User: The target is a tail protein from a viral metagenome: MVCTTITVTEPPVDVTVVQAGFARSSLGVRTYLNSDCQVPYLDINNTKEAVMVGIAFSNRLFLSKTVRVTASFTRPDGSVAALSGNATFIGPDIVGGETVYLEGIQNYQIGTYSGLTATAATV
The starting minibinder is: SPSWTVLIMVDERGDRVRISLRLESPAGRVRDLSIELPALGKRASEIVDDFERGIRARYGREISEREMLVTLAALPQVRKNLIVLLGLDPDDD

Modelled complex:
Amino acid sequence: MVCTTITVTEPPVDVTVVQAGFARSSLGVRTYLNSDCQVPYLDINNTKEAVMVGIAFSNRLFLSKTVRVTASFTRPDGSVAALSGNATFIGPDIVGGETVYLEGIQNYQIGTYSGLTATAATV
Amino acid sequence: SPSWTVLIMVDERGDRVRISLRLESPAGRVRDLSIELPALGKRASEIVDDFERGIRARYGREISEREMLVTLAALPQVRKNLIVLLGLDPDDD
């Protein structure tokens, strides 16, 4: 008999941002904001500032990957904000792009948001 | 990164070999896999191909995709163990 013990670790994987957009969550539904969806929602709790970030992995044959996603943007009042969070993805054969939802604590300001950028990295 | 521990056991059974894997997940969950295969007159690469085929046929519906990926990652070491066990040419393939 020949016996050997090995350790198997997750293969290296790069992650890239493929899109980012301002978003909201209403009744558990997460949507990108567009001209039709920018009308104030009449929820007494109000909508928090949120971003959805689309990511892609260089390799779909991984066991598990945690990705840290960061987004920054300029509010209508000119102040700069940032959101970040971690998301865990379990391979293999993830079809299509993956989406990460980032939500802040500050309520949405009426006006023009600008300067949205996002980054992602495996952690 | 999450790491799995794999115990690879190869044993001679006359003209056949038994190849067994014990997969231990990062959480400590254990899965045992075992296939007995013809070995007489075969190259190590042929036995490994038969092992992979056997794992897919016997266990493919009950093991997770992660367990299958870990199994595939162990195949180079299975080949090395077969070469040692059976005294095969390491340059075969």
Where do they meet?

Reply: The binder's first strand and the loop before it pair with the target's N-terminal segment, hydrogen bonding to the backbone of Val2, Thr4, Ile6 and Val8. The binder's second helix lies alongside, reaching from target Val2 to a patch around Leu63 and Pro92. All structures and binding outcomes here are predicted, not measured. Each variant is compared with the parent sequence, the best design so far.

User: Would M9I/L85Y change how the binder binds?

Reply: Yes, it is predicted to bind more weakly. In the parent, strand residue Met9 rests against target Cys3, and helix residue Leu85 against target Met1 and Val2. The variant has no reliable placement, and the two mutations' effects cannot be separated.

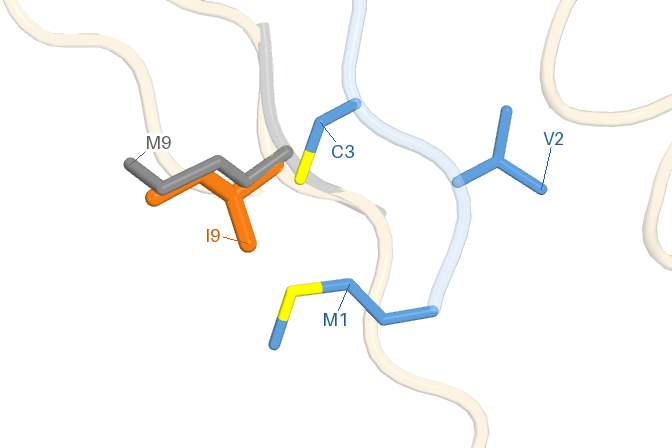
M9I is overlaid on the parent's pose near target Met1, Val2 and Cys3, with the old side chain gray, the new one orange and target residues blue. Only one of the repeated predictions is pictured each time, with dashes for its possible hydrogen bonds; some don't hold up in repeat predictions, and the text doesn't count them.

User: Could V10I/L85I weaken the interaction?

Reply: Yes, weakening is predicted. Binder Val10 pairs with target Val2, and both it and Leu85 touch that side chain. The isoleucines remain hydrophobic yet give no dependable complex, suggesting that shape matters here.

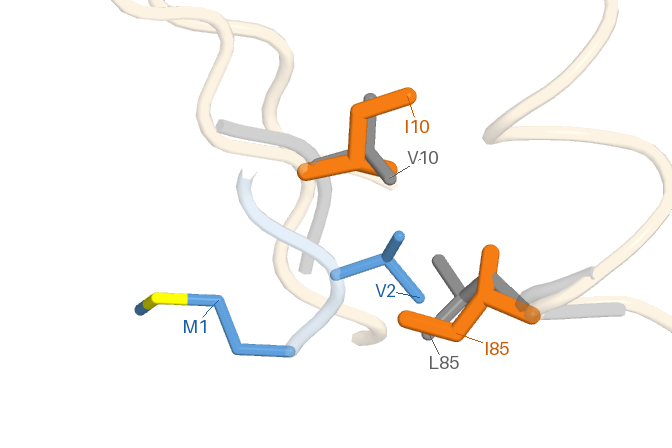
V10I/L85I is overlaid on the parent's pose near target Met1 and Val2.

User: Is binding gained or reduced with I8G/V10T?

Reply: Greatly reduced in the prediction, with no clear docking. Binder Ile8 pairs with target Thr4 and leans on Ile6. Glycine may loosen the strand, while threonine puts a hydroxyl beside the target's nonpolar Val2. Either could hurt.

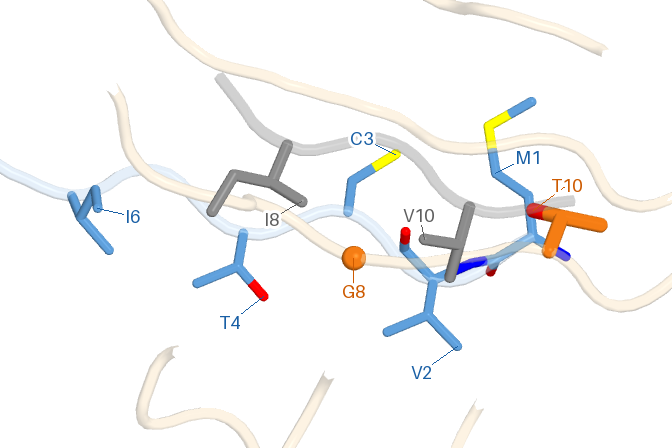
I8G/V10T is overlaid on the parent's pose near target Val2, Thr4 and Ile6.

User: If the parent acquires V6A/E65S, which way does binding move?

Reply: Sharply upward, by prediction, making this the parent sequence. Ala6 keeps valine's backbone bond and packing with target Ile6. On the second helix, Glu65 lies against target Pro92, whereas Ser65 only grazes Leu63, Ile90 and Pro92.

The binder's first helix also engages: Glu52 forms a salt bridge with target Arg60, and Arg56 hydrogen bonds to Pro92's backbone, though near Arg60's like charge. Binder Val84 loses target Val2, and Leu85 loses Met1. This variant alone cannot divide the credit.

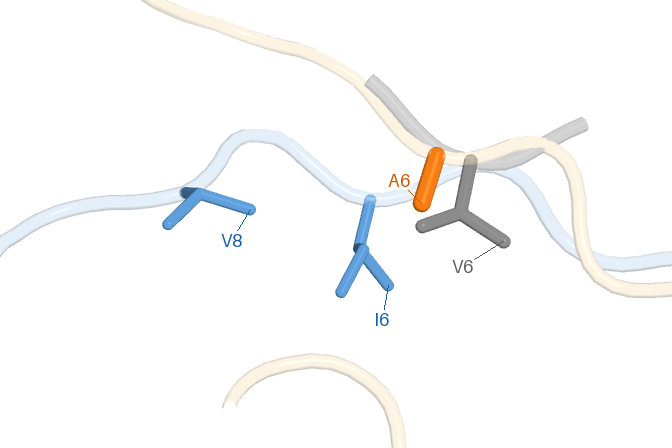
V6A is shown beside target Ile6 and Val8.

User: Is the L72W variant predicted to be the better binder?

Reply: No, far worse. Leu72, on the second helix, fits against target Arg60 and Pro92. Tryptophan leaves the docking uncertain, perhaps because its rings are too bulky.

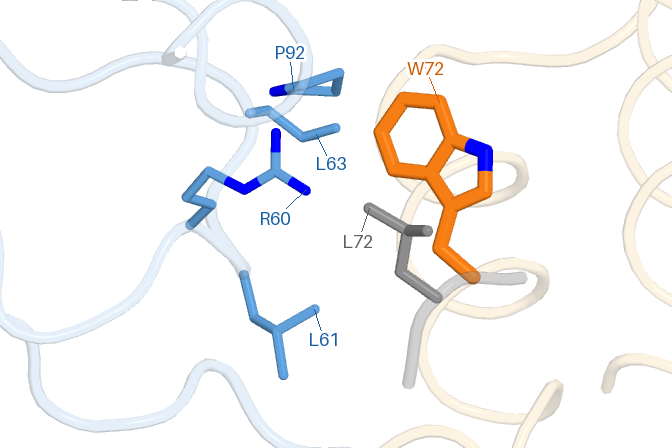
L72W is shown beside target Arg60, Leu61, Leu63 and Pro92.

User: How would the binder fare with A74G?

Reply: Far worse than the parent, according to a prediction that finds no firm placement. Binder Ala74 only brushes target Ile6, so contacts explain little. Glycine may destabilize the second helix.

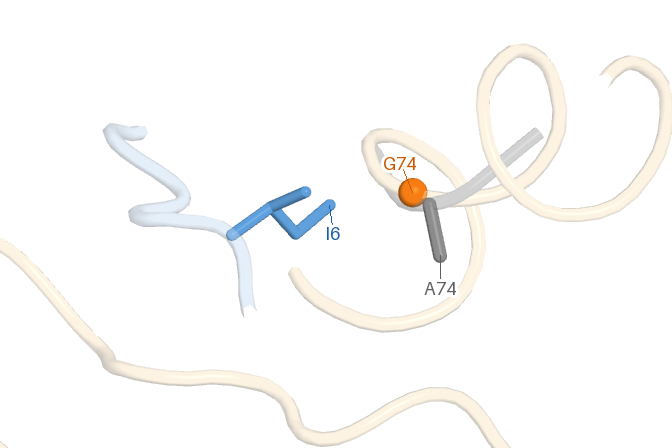
A74G is shown beside target Ile6.

User: Would V10P make any difference to binding?

Reply: Yes, predicted binding is much weaker, with no settled arrangement. Proline lacks an amide hydrogen and restricts the backbone, so it probably disrupts the strand's pairing with target Val2.

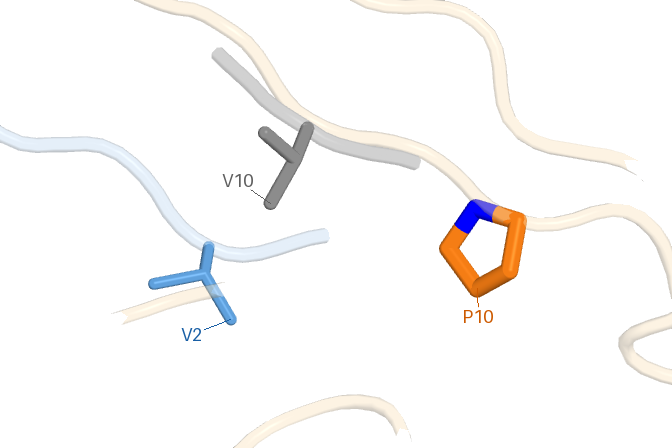
V10P is overlaid on the parent's pose near target Val2.

User: Could E52M/L85I weaken the interaction?

Reply: Yes, a large loss is predicted, without a reliable complex. Methionine cannot keep Glu52's salt bridge to target Arg60, and isoleucine reshapes the side chain facing target Val2. Either or both could be responsible.

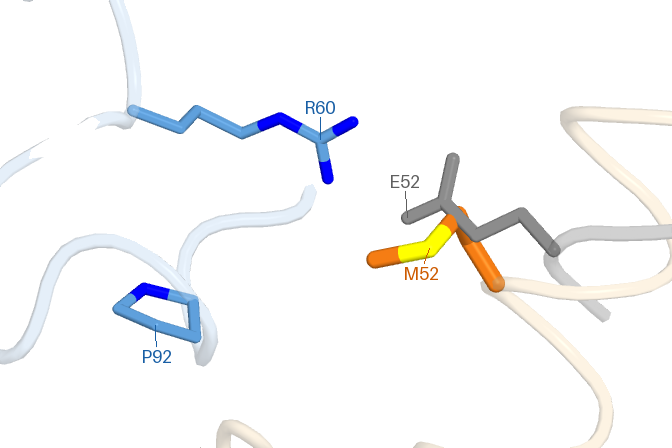
E52M is overlaid on the parent's pose near target Arg60 and Pro92.

User: Is binding gained or reduced with D11E?

Reply: Predicted binding is greatly reduced. Strand residue Asp11 touches target Met1, while the glutamate variant cannot be placed with confidence. The contacts don't explain why one extra methylene costs so much.

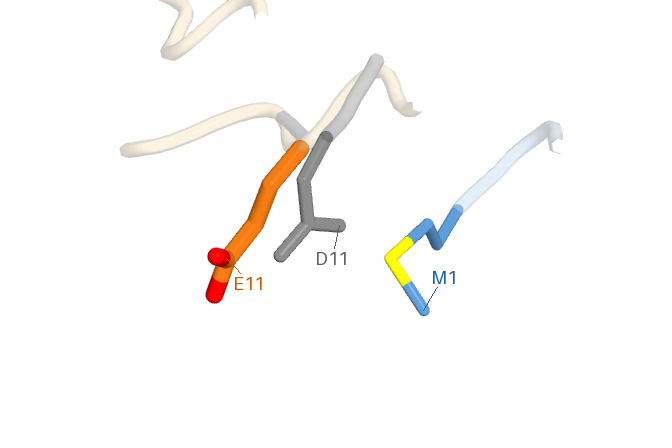
D11E is overlaid on the parent's pose near target Met1.

User: Which way would L72Y move binding?

Reply: Steeply downward, as modelled. Tyr72 keeps leucine's contact with target Arg60 but loses Pro92. Binder Leu69 and Ala73 lose target Glu10 and Leu61 respectively, although Val84 regains Val2. As with tryptophan, a large ring seems a poor fit.

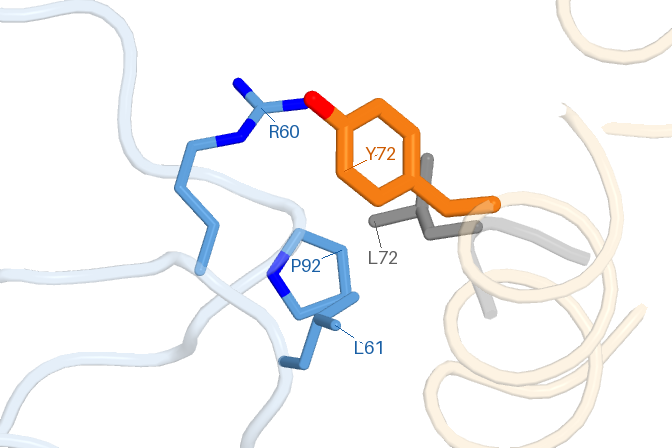
L72Y is shown beside target Arg60, Leu61 and Pro92.

User: Is the I8V variant predicted to bind better?

Reply: Yes, and it becomes the parent sequence. Binder Val8 keeps the backbone bond to target Thr4 but gives up packing against Ile6, while binder Val84 regains target Val2. Valine suits strands, and its smaller size may let the neighbouring helix settle closer.

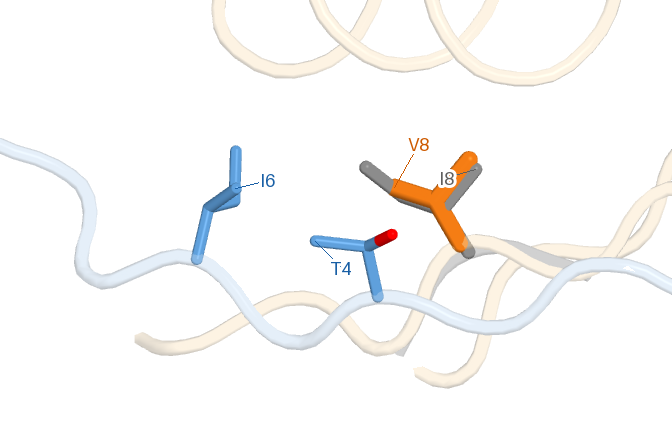
I8V is shown beside target Thr4 and Ile6.

User: How would the binder fare carrying V10A?

Reply: Worse than the parent, by prediction. Ala10 retains the backbone bond to target Val2 but loses the side-chain packing. Binder Arg56 trades its Pro92 hydrogen bond for a salt bridge with target Asp93, and Leu69 and Leu85 pick up target Pro92 and Met1 respectively. These gains apparently cannot compensate.

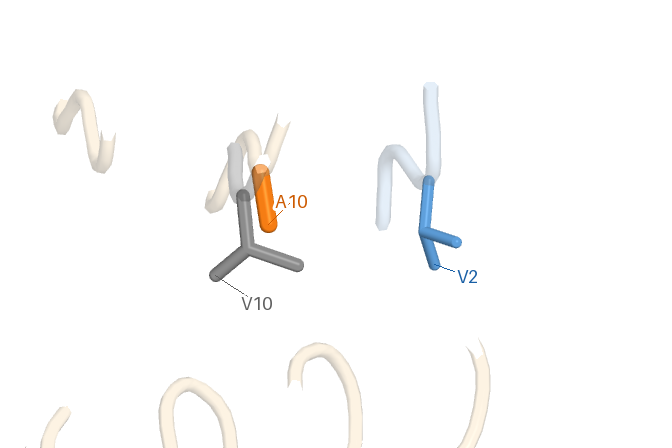
V10A is shown beside target Val2.

User: Would the L85A variant bind any differently?

Reply: Yes, far more weakly in the prediction, with its position unresolved. Binder Leu85 covers target Val2, which alanine is probably too short to reach.

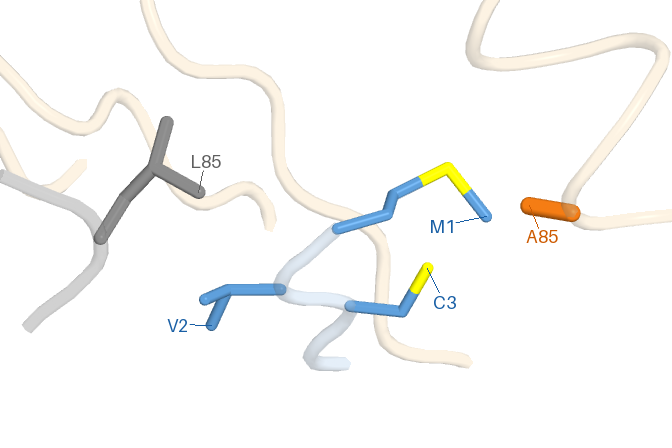
L85A is overlaid on the parent's pose near target Met1, Val2 and Cys3.

User: Could E52Q/N81V weaken the interaction?

Reply: Yes, severe weakening is expected, and no convincing complex emerges. Glutamine removes the charge that pairs with target Arg60. Helix residue Asn81 touches target Val2 and hydrogen bonds to Thr4, a bond valine's side chain cannot make. Their separate costs are unknown.

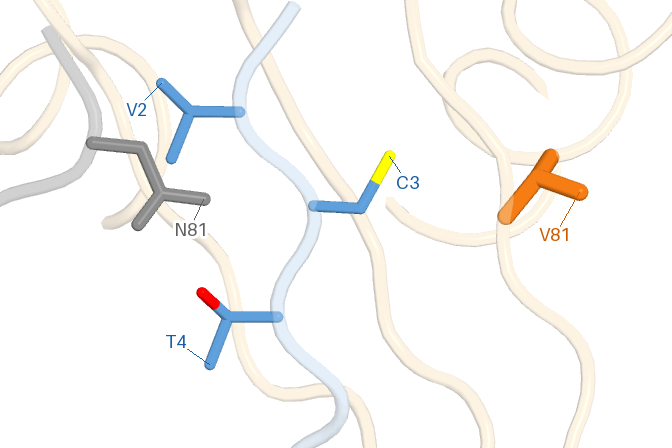
N81V is overlaid on the parent's pose near target Val2, Cys3 and Thr4.

User: Is binding gained or reduced with A73E/N81D?

Reply: Computed binding is much reduced, and the docking is uncertain. Binder Ala73 nestles against target Val8 and Leu61, where glutamate adds bulk and charge. Aspartate removes Asn81's hydrogen bond donor beside target Thr4. Burying either acid could be costly.

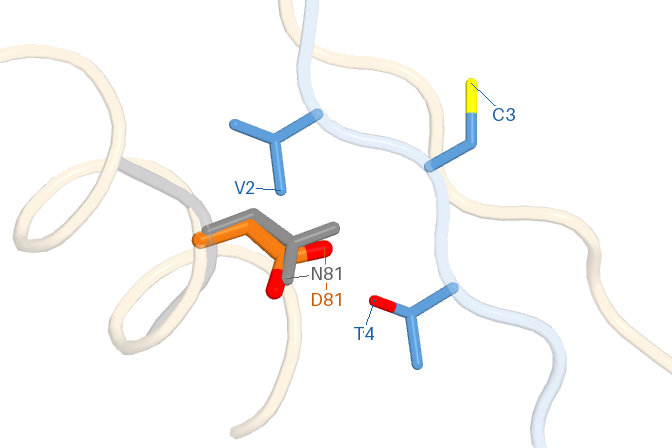
N81D is overlaid on the parent's pose near target Val2, Cys3 and Thr4.

User: If the parent acquires L69V, where does binding go?

Reply: Downward, in the prediction. Binder Leu69 touches target Leu61, Phe62 and Leu63, and valine exchanges Leu63 for Pro92. Its shorter reach or lower helix propensity may explain the loss.

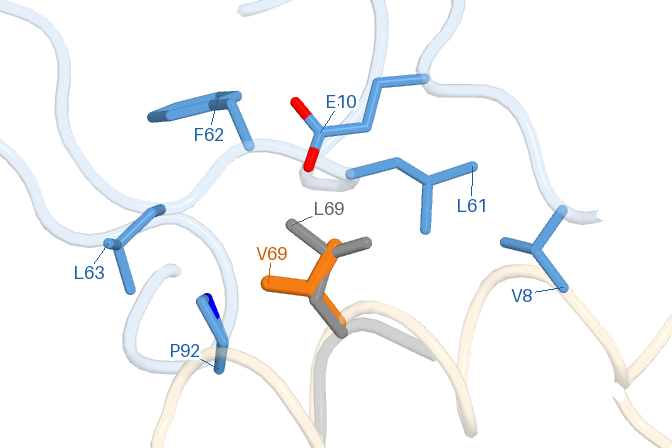
L69V is shown beside target Leu61, Phe62, Leu63 and Pro92.

User: Is the S65E variant predicted to be the better binder?

Reply: No, far worse. Ser65 skims target Leu63, Ile90 and Pro92, while glutamate skims only Ile90. This reversal isolates position 65, suggesting that serine helps by keeping a long, charged side chain away from a hydrophobic patch.

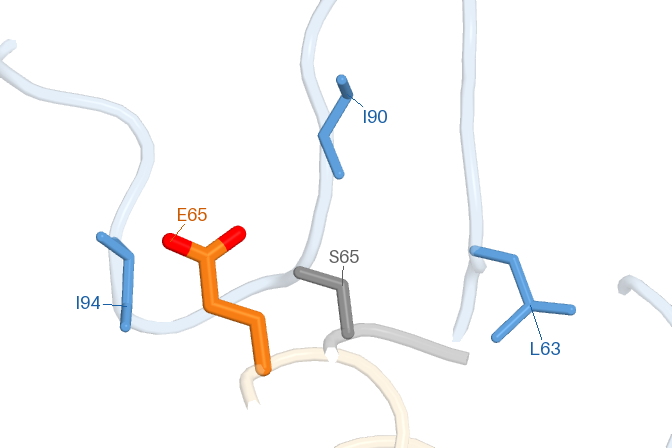
S65E is shown beside target Leu63, Ile90 and Ile94.

User: Which design is best overall?

Reply: The V6A/I8V/E65S variant, predicted to bind far better than the start and with a confidently modelled interface: SPSWTALVMVDERGDRVRISLRLESPAGRVRDLSIELPALGKRASEIVDDFERGIRARYGREISSREMLVTLAALPQVRKNLIVLLGLDPDDD

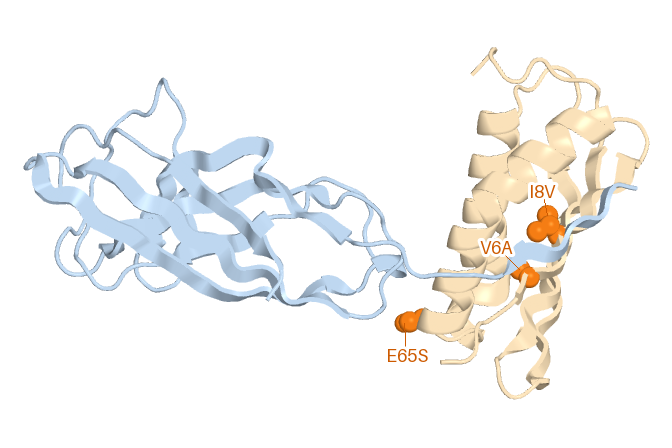
The final complex shows the target in pale blue and the binder in pale orange, with side chains that differ from the start as orange spheres.

User: What does this target want from a binder?

Reply: The predictions favor backbone pairing from binder positions 4, 6, 8 and 10 to target Val8, Ile6, Thr4 and Val2. Alanine suffices at 6, valine is preferred at 8 and 10, and aspartate beats glutamate at 11.

On the second helix, they favor a small, neutral serine at 65, leucines at 69 and 72 against the target's Arg60 to Leu63 loop and Pro92, and leucine at 85 over target Val2. Binder Glu52 and Asn81 supply polar links to target Arg60 and Thr4, and Ala73 fits a nonpolar spot, though no variant isolates these three.

They disfavor proline at 10, large aromatics at 72, glycine at 74, glutamate at 65, and shortening the side chains at 10, 69 or 85.